# Mutating an antibody Fv against a NinX family phage protein

The target is a NinX family phage protein from Paraburkholderia, or possibly one domain of it.

Target sequence: MYVDELKGAWLDYWVGRAEGDSNLKMPLESAPDRKYSSDAALAKPIIDRQRIYIGSICDAELGNQSIACIGETDGRHLPLSADCFCLGDTDLEAAMRCYVYRTYGPDVA

Starting Fv, numbered sequentially along each chain: VH: EVQLVQSGAEVKKPGASVKVSCEASGYKSDLYLINWVRQATGQGPEWMGWMNLSSGVTGYAQKFQGRVTLTGDTSISTAYMELSSLRSEDTAVYYCARALKFVDGEYLNYFDLWGRGTLVTVSS VL: DIVMTQSPSILSASVGDRVTITCRASQTIDDKLAWYQQKPAEAPKLLIYKASILQSGVPSRFSGSGSGTEFTLTISSLQPDDFGIYYCQQGELDSPNFGQGTKVEIK

All structures and binding effects here are computed rather than measured, so they may be mistaken.

## The VH loops and the surface around target Leu80

Q: VH Ser55, in CDR-H2, lies against target Glu61 and hydrogen-bonds to it. VH Val103, in CDR-H3, rests on target Leu78. What do VH S55H and V103I do together?

A: They are predicted to impair binding severely, and the starting design remains the parent sequence. The variant cannot be placed reliably on the target. Both new side chains are larger, so crowding is a possible cause.

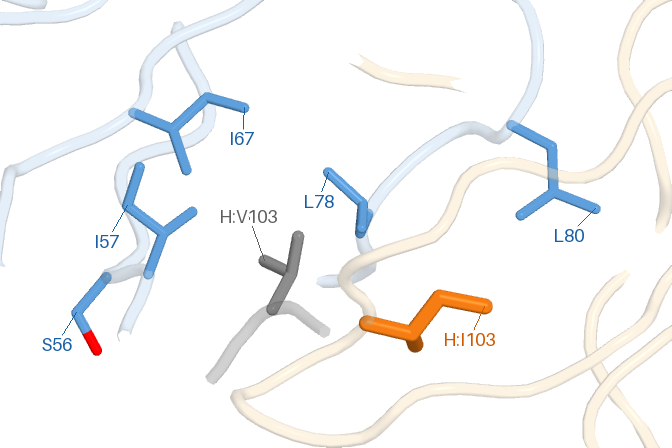
VH V103I near target Ile57, Ile67 and Leu78, with the old side chain gray, the new one orange and target residues blue. The close-ups each come from a single predicted structure, whose polar contacts are dashed; only those that persist from model to model count as bonds in the text.

Q: In CDR-H3, VH Leu100 sits against target Leu78, Leu80 and Phe85, while VH Lys101 forms salt bridges with target Asp59 and Glu61. How does a variant with VH L100F and K101L fare?

A: It is expected to be a much weaker binder and is dropped. No dependable complex emerges. Leucine cannot pair with acidic side chains, which makes K101L a suspect, although the mutations are not tested separately.

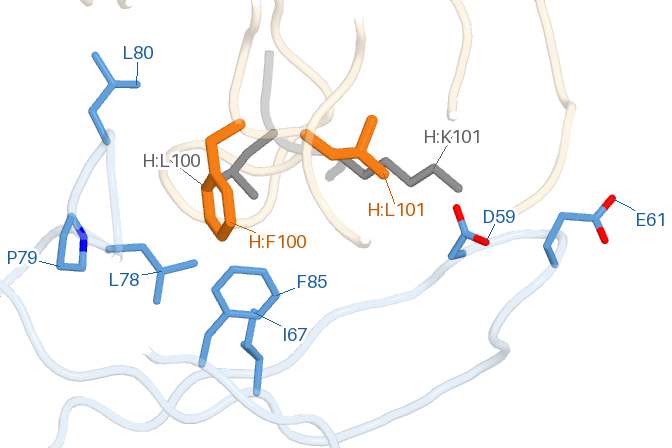
VH L100F and K101L with target Asp59, Glu61, Leu78, Leu80 and Phe85.

Q: VL Tyr49, a framework residue, touches target Leu80 and hydrogen-bonds to the backbone of target Leu78. What if VL Y49W accompanies VH L100F on this hydrophobic patch?

A: Predicted binding is greatly improved, and the variant becomes the parent sequence. VH Phe100 meets the same residues as the leucine did, and VL Trp49 keeps target Leu80 but gives up the hydrogen bond. Elsewhere, VH Phe102 reaches target Leu62 and VL Lys50 meets target His77. Larger aromatic side chains may cover the patch more fully. Since phenylalanine fits here, K101L looks the likelier problem in the previous variant.

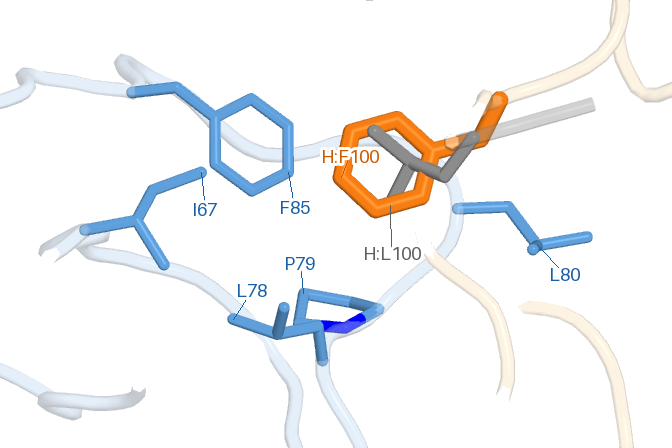
VH L100F among target Leu78, Leu80 and Phe85.

Q: VH Ser29, in CDR-H1, has no lasting contact with the target, and VH Tyr110, in CDR-H3, now only grazes target Leu80. What follows from VH S29K and Y110F?

A: The variant is predicted to bind more tightly, and both mutations are kept. Lys29 still makes no stable contact, and Phe110 still only grazes. Elsewhere, VH Leu31 gains contact with target Leu87 and VH Lys101 regains a salt bridge to target Asp59, while VL Lys50 leaves target His77. The mutated residues' own contacts do not explain the gain.

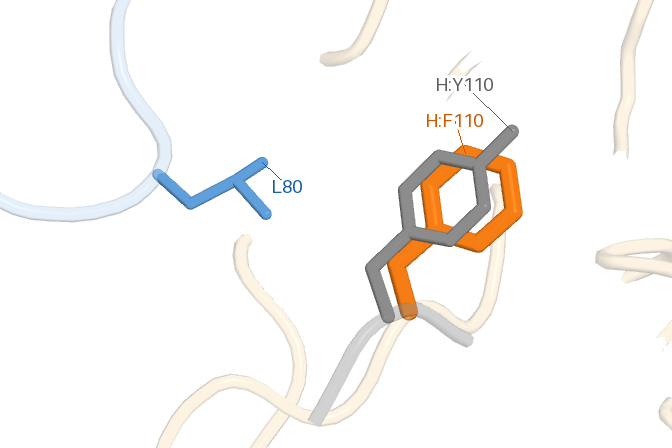
VH Y110F beside target Leu80.

Q: VH Lys28, in CDR-H1, forms a salt bridge with target Asp4, hydrogen-bonds to the backbone of target Phe85, and lies against that residue and target Tyr101. VH Phe100 covers the hydrophobic patch. What is the effect of VH K28R with F100P?

A: Predicted binding is sharply reduced, so the parent sequence stands. No trustworthy binding geometry is found. Arginine preserves the charge, whereas proline removes the aromatic ring and constrains the loop backbone, so F100P is the more plausible cause.

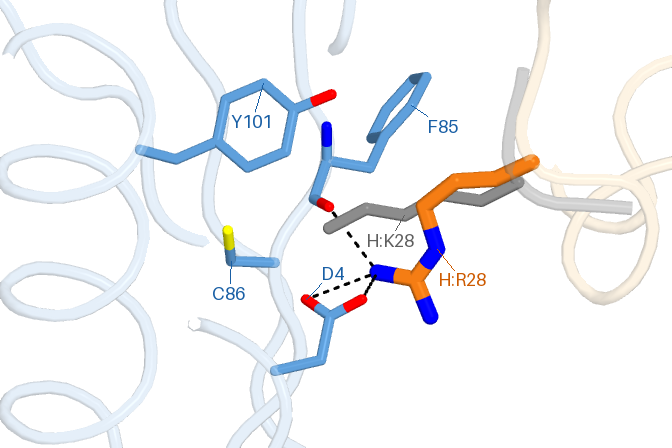
VH K28R with target Asp4, Phe85 and Tyr101.

Q: In CDR-H3, VH Arg98 lightly brushes target Leu80 and Ser81, and VH Asp104 does the same to target His77. How do VH R98F and D104L affect the complex?

A: The modelled interface deteriorates badly, and neither mutation is retained. The model offers no reliable contacts to inspect. These charged residues may help shape CDR-H3 in a way that hydrophobic replacements cannot.

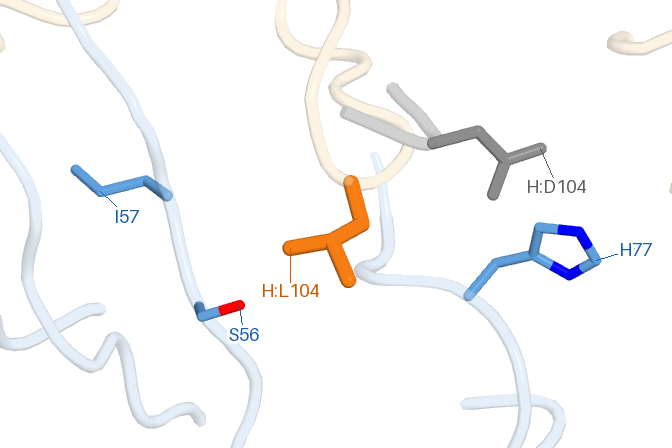
VH D104L, overlaid on the parent sequence's pose, near target Ser56, Ile57 and His77.

## Around the target's acidic loop, Asp59 to Leu62

Q: VH Phe102, in CDR-H3, lies against target Ile57, Asp59 and Leu62, and VH Phe100 against target Leu78, Leu80 and Phe85. What happens with VH F102Y and the reversion F100L?

A: This variant is predicted to bind more weakly and is set aside. Leu100 keeps the target leucines but loses Phe85. Tyr102 shifts to target Ile57 and Cys58, and VH Val103 picks up target Leu80. Reduced coverage of the patch, the displaced ring at 102, or both could be responsible.

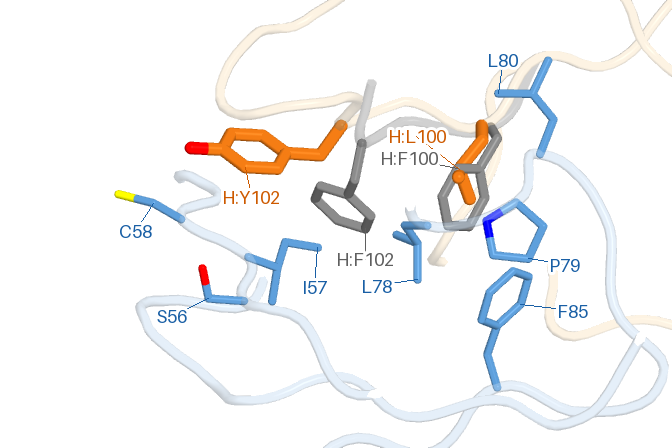
VH F100L and F102Y with target Ile57, Cys58, Leu78, Leu80 and Phe85.

Q: VH Asp30, in CDR-H1, just reaches target Leu62, and VH Val57, in CDR-H2, just reaches target Glu61. What comes of VH D30N and V57D?

A: The modelled interface improves, and this becomes the parent sequence. Asn30 settles against target Leu62, Asp57 makes no persistent contact, and VH Ser54 gains a hydrogen bond to target Glu61. Removing a negative charge near the acidic loop may let residue 30 come closer, though its contribution cannot be separated from that of V57D.

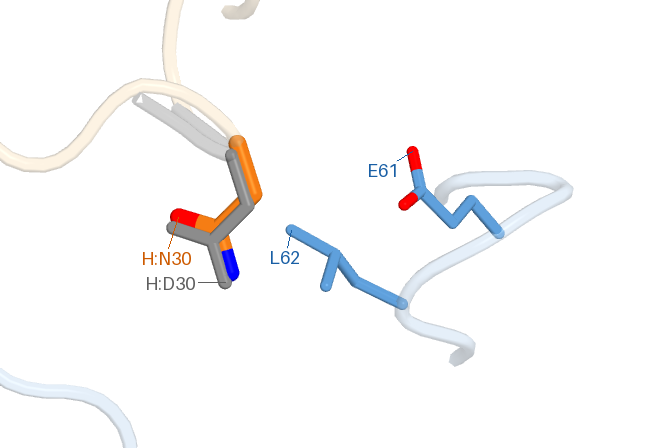
VH D30N beside target Glu61 and Leu62.

Q: VH Asn52, in CDR-H2, hydrogen-bonds to target Glu61, and VH Phe102 spans target Ile57, Asp59 and Leu62. How does VH N52R with F102G compare with the parent sequence?

A: It is predicted to bind far more weakly and is discarded. Arg52 forms salt bridges with target Asp59 and Glu61, and VH Lys101 presses against Asp59, but Gly102 scarcely reaches target Ile57. Hydrogen bonds from VH Tyr107 to target Asp59 and from VL Ser56 to target Glu72 disappear. Added charge pairing apparently cannot offset a missing ring and a more flexible loop.

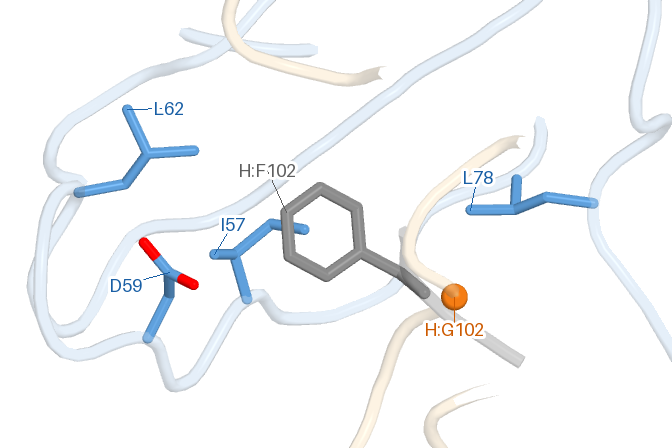
VH F102G with target Ile57, Asp59 and Leu62.

Q: VH F102W enlarges the ring that meets target Ile57, Asp59 and Leu62, while VH F110Y restores a hydroxyl to the residue skimming target Leu80. What is the result?

A: Predicted binding is reduced, and both phenylalanines stay. Trp102 contacts target Ile57 and Asp59, hydrogen-bonding to the latter, but loses Leu62. Tyr110 remains marginal, and VL Lys50 returns to target His77. Both tyrosine and tryptophan at 102 lose Leu62, suggesting that phenylalanine fits best, although undoing Y110F may also cost something.

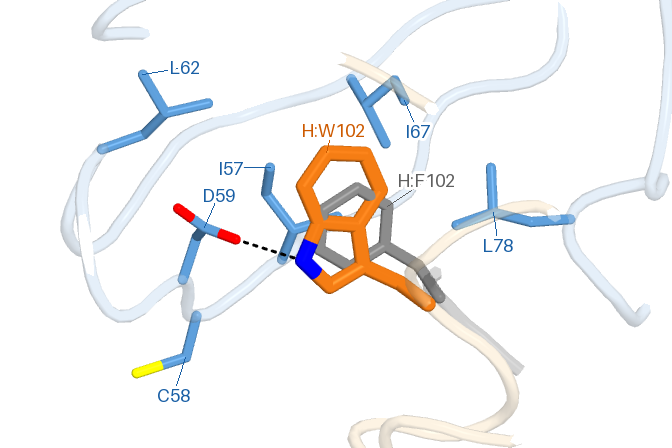
VH F102W with target Ile57, Cys58, Asp59 and Leu62.

## The hydrophobic patch and its polar neighbours

Q: VH Ser54 hydrogen-bonds to target Glu61, and VH Phe100 rests on target Leu78, Leu80 and Phe85. What do VH S54Y and F100I bring?

A: The variant is expected to be a far weaker binder and is not kept. Its position on the target is uncertain. Tyrosine may be too large to replace serine here, and beta-branched isoleucine, though hydrophobic, may have an unsuitable shape for the patch.

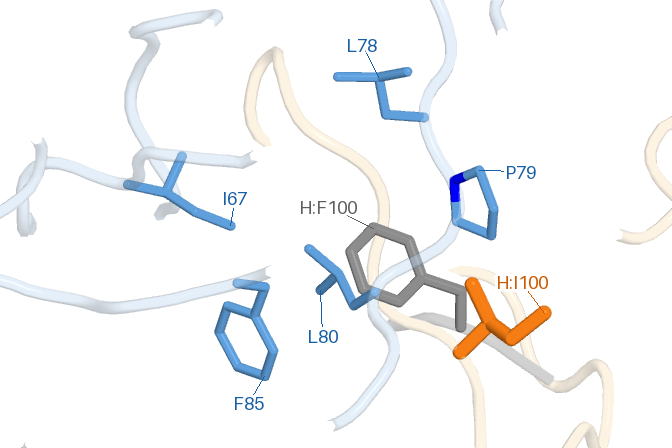
VH F100I among target Ile67, Leu78, Leu80 and Phe85.

Q: VH Tyr32, in CDR-H1, hydrogen-bonds to the backbone of target Leu80, and VL Trp49 leans on the same residue. How do VH Y32F and VL W49H fare?

A: They are predicted to impair binding greatly, leaving the parent sequence in place. Phe32 loses the hydrogen bond and touches target Phe85, His49 still meets target Leu80, and VH Phe100 adds target Ile67. The missing hydroxyl, the smaller and more polar ring at VL 49, or both probably outweigh the new contacts.

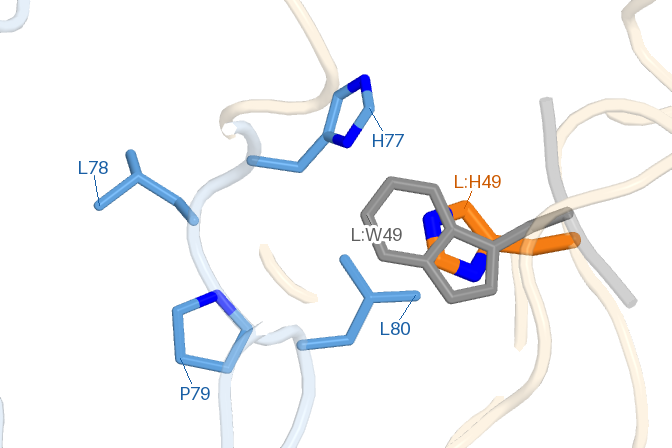
VL W49H with target His77, Leu78, Pro79 and Leu80.

## Contacts with target Asp59, Glu61 and Leu80

Q: VH Asn52 hydrogen-bonds to target Glu61, and VH Lys101 pairs with target Asp59 and Glu61. What is predicted for VH N52S with K101L?

A: The modelled interface deteriorates drastically, and the variant is rejected. No convincing bound arrangement is found, as in the earlier variant with K101L. The repetition suggests that the acidic loop needs this positive charge, although the shorter Ser52 may contribute.

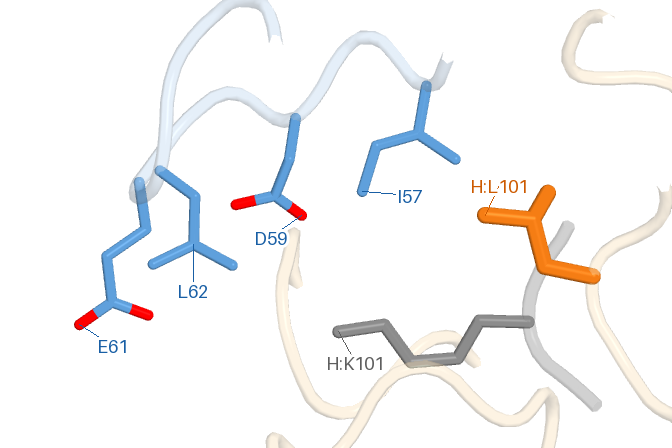
VH K101L facing target Asp59 and Glu61.

Q: VH Phe102 contacts target Ile57, Asp59 and Leu62, while VH Asp112, at the base of CDR-H3, lies against target Leu80. What about VH F102L and D112V?

A: Predicted binding is much reduced, and neither mutation goes forward. The complex is too uncertain for contacts to be assigned. Leucine may be a poor substitute for a flat ring, or the aspartate may support the loop's conformation.

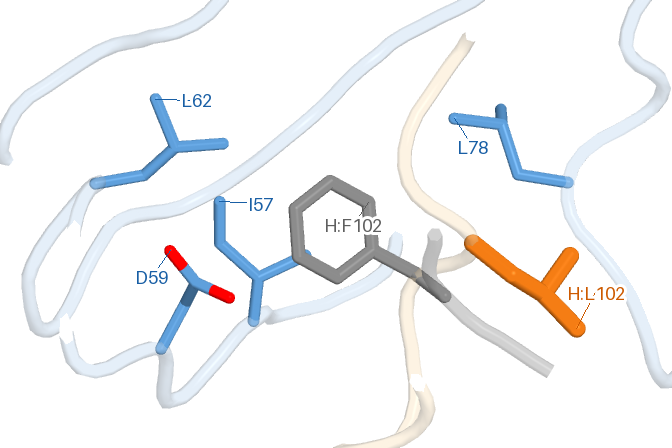
VH F102L near target Ile57, Asp59 and Leu62.

Q: VH Tyr32 hydrogen-bonds to the backbone of target Leu80, and VH Tyr107, in CDR-H3, to target Asp59. What do VH Y32E and Y107H do?

A: This variant is predicted to bind much more weakly and is dropped. It finds no well-defined position on the target. Charged glutamate cannot donate a hydrogen bond as tyrosine does, and histidine has a shorter reach. Both variants lacking Tyr32 fare poorly, which points to its hydroxyl without isolating it.

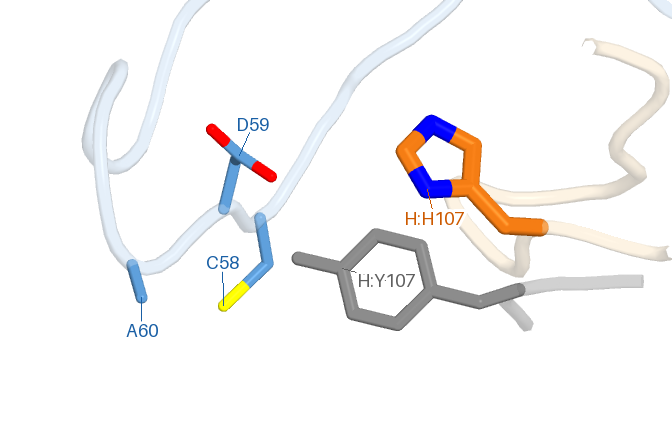
VH Y107H, overlaid on the parent sequence's pose, near target Cys58, Asp59 and Ala60.

Q: VH N52Q lengthens a side chain that hydrogen-bonds to target Glu61, and VH Y107F changes one that hydrogen-bonds to target Asp59. How does this pair fare?

A: It is predicted to impair binding, and the parent sequence is retained. Gln52 hardly touches target Glu61, Phe107 has no stable contact, and VH Lys101 loses its salt bridge to Glu61. The polar network seems to depend on side-chain length, the tyrosine hydroxyl, or both.

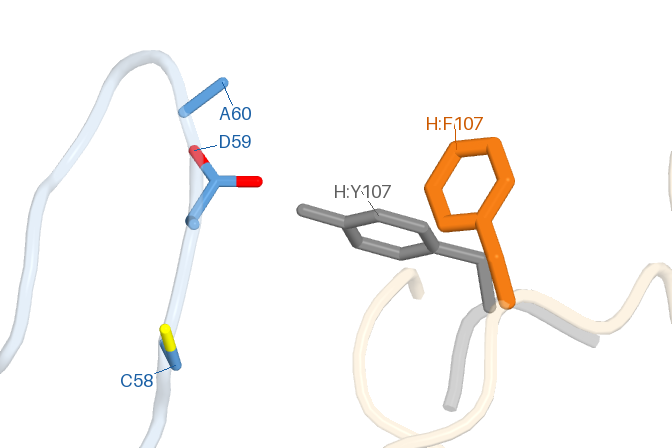
VH Y107F beside target Cys58, Asp59 and Ala60.

## The whole interface

The best design carries VH S29K, D30N, V57D, L100F and Y110F with VL Y49W. Its interface is modelled with confidence, and it is expected to be a much stronger binder than the starting Fv.

Final sequence: VH: EVQLVQSGAEVKKPGASVKVSCEASGYKKNLYLINWVRQATGQGPEWMGWMNLSSGDTGYAQKFQGRVTLTGDTSISTAYMELSSLRSEDTAVYYCARAFKFVDGEYLNFFDLWGRGTLVTVSS VL: DIVMTQSPSILSASVGDRVTITCRASQTIDDKLAWYQQKPAEAPKLLIWKASILQSGVPSRFSGSGSGTEFTLTISSLQPDDFGIYYCQQGELDSPNFGQGTKVEIK

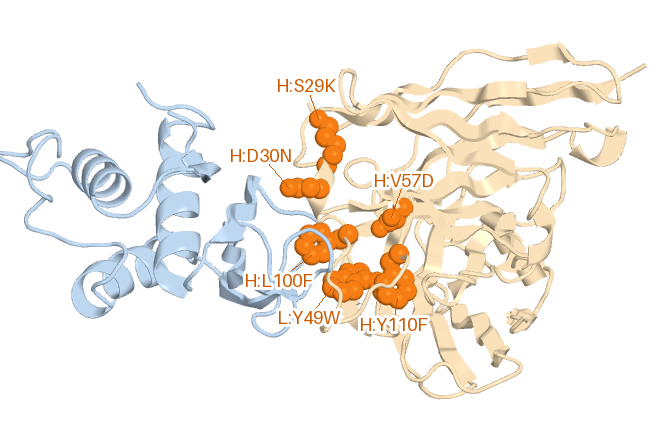
The final complex, with the target pale blue, the binder pale orange and side chains that differ from the start as orange spheres.

The predictions favor large aromatic side chains on the patch formed by target Leu78, Leu80 and Phe85, supplied by VH Phe100 and VL Trp49, with VH Tyr32 hydrogen-bonding to the Leu80 backbone. Alongside them, VH Leu31 covers target Phe85 and Leu87, and VH Lys28 pairs with target Asp4.

At target Asp59 and Glu61, they favor the positive charge of VH Lys101 and hydrogen bonds from VH Asn52, Ser54 and Tyr107. VH Phe102 supplies a ring that spans target Ile57 and Leu62, and neutral VH Asn30 also meets Leu62.

The predictions argue against removing the charge at VH 101 or the hydroxyls at VH 32 and 107, placing proline or isoleucine at VH 100, and replacing VH Asn52 or Phe102. They also disfavor bulky rings at VH 54 and 55 and hydrophobic replacements at VH 98, 104 and 112. Because every variant carries a pair of mutations, each of these single-position preferences remains an inference.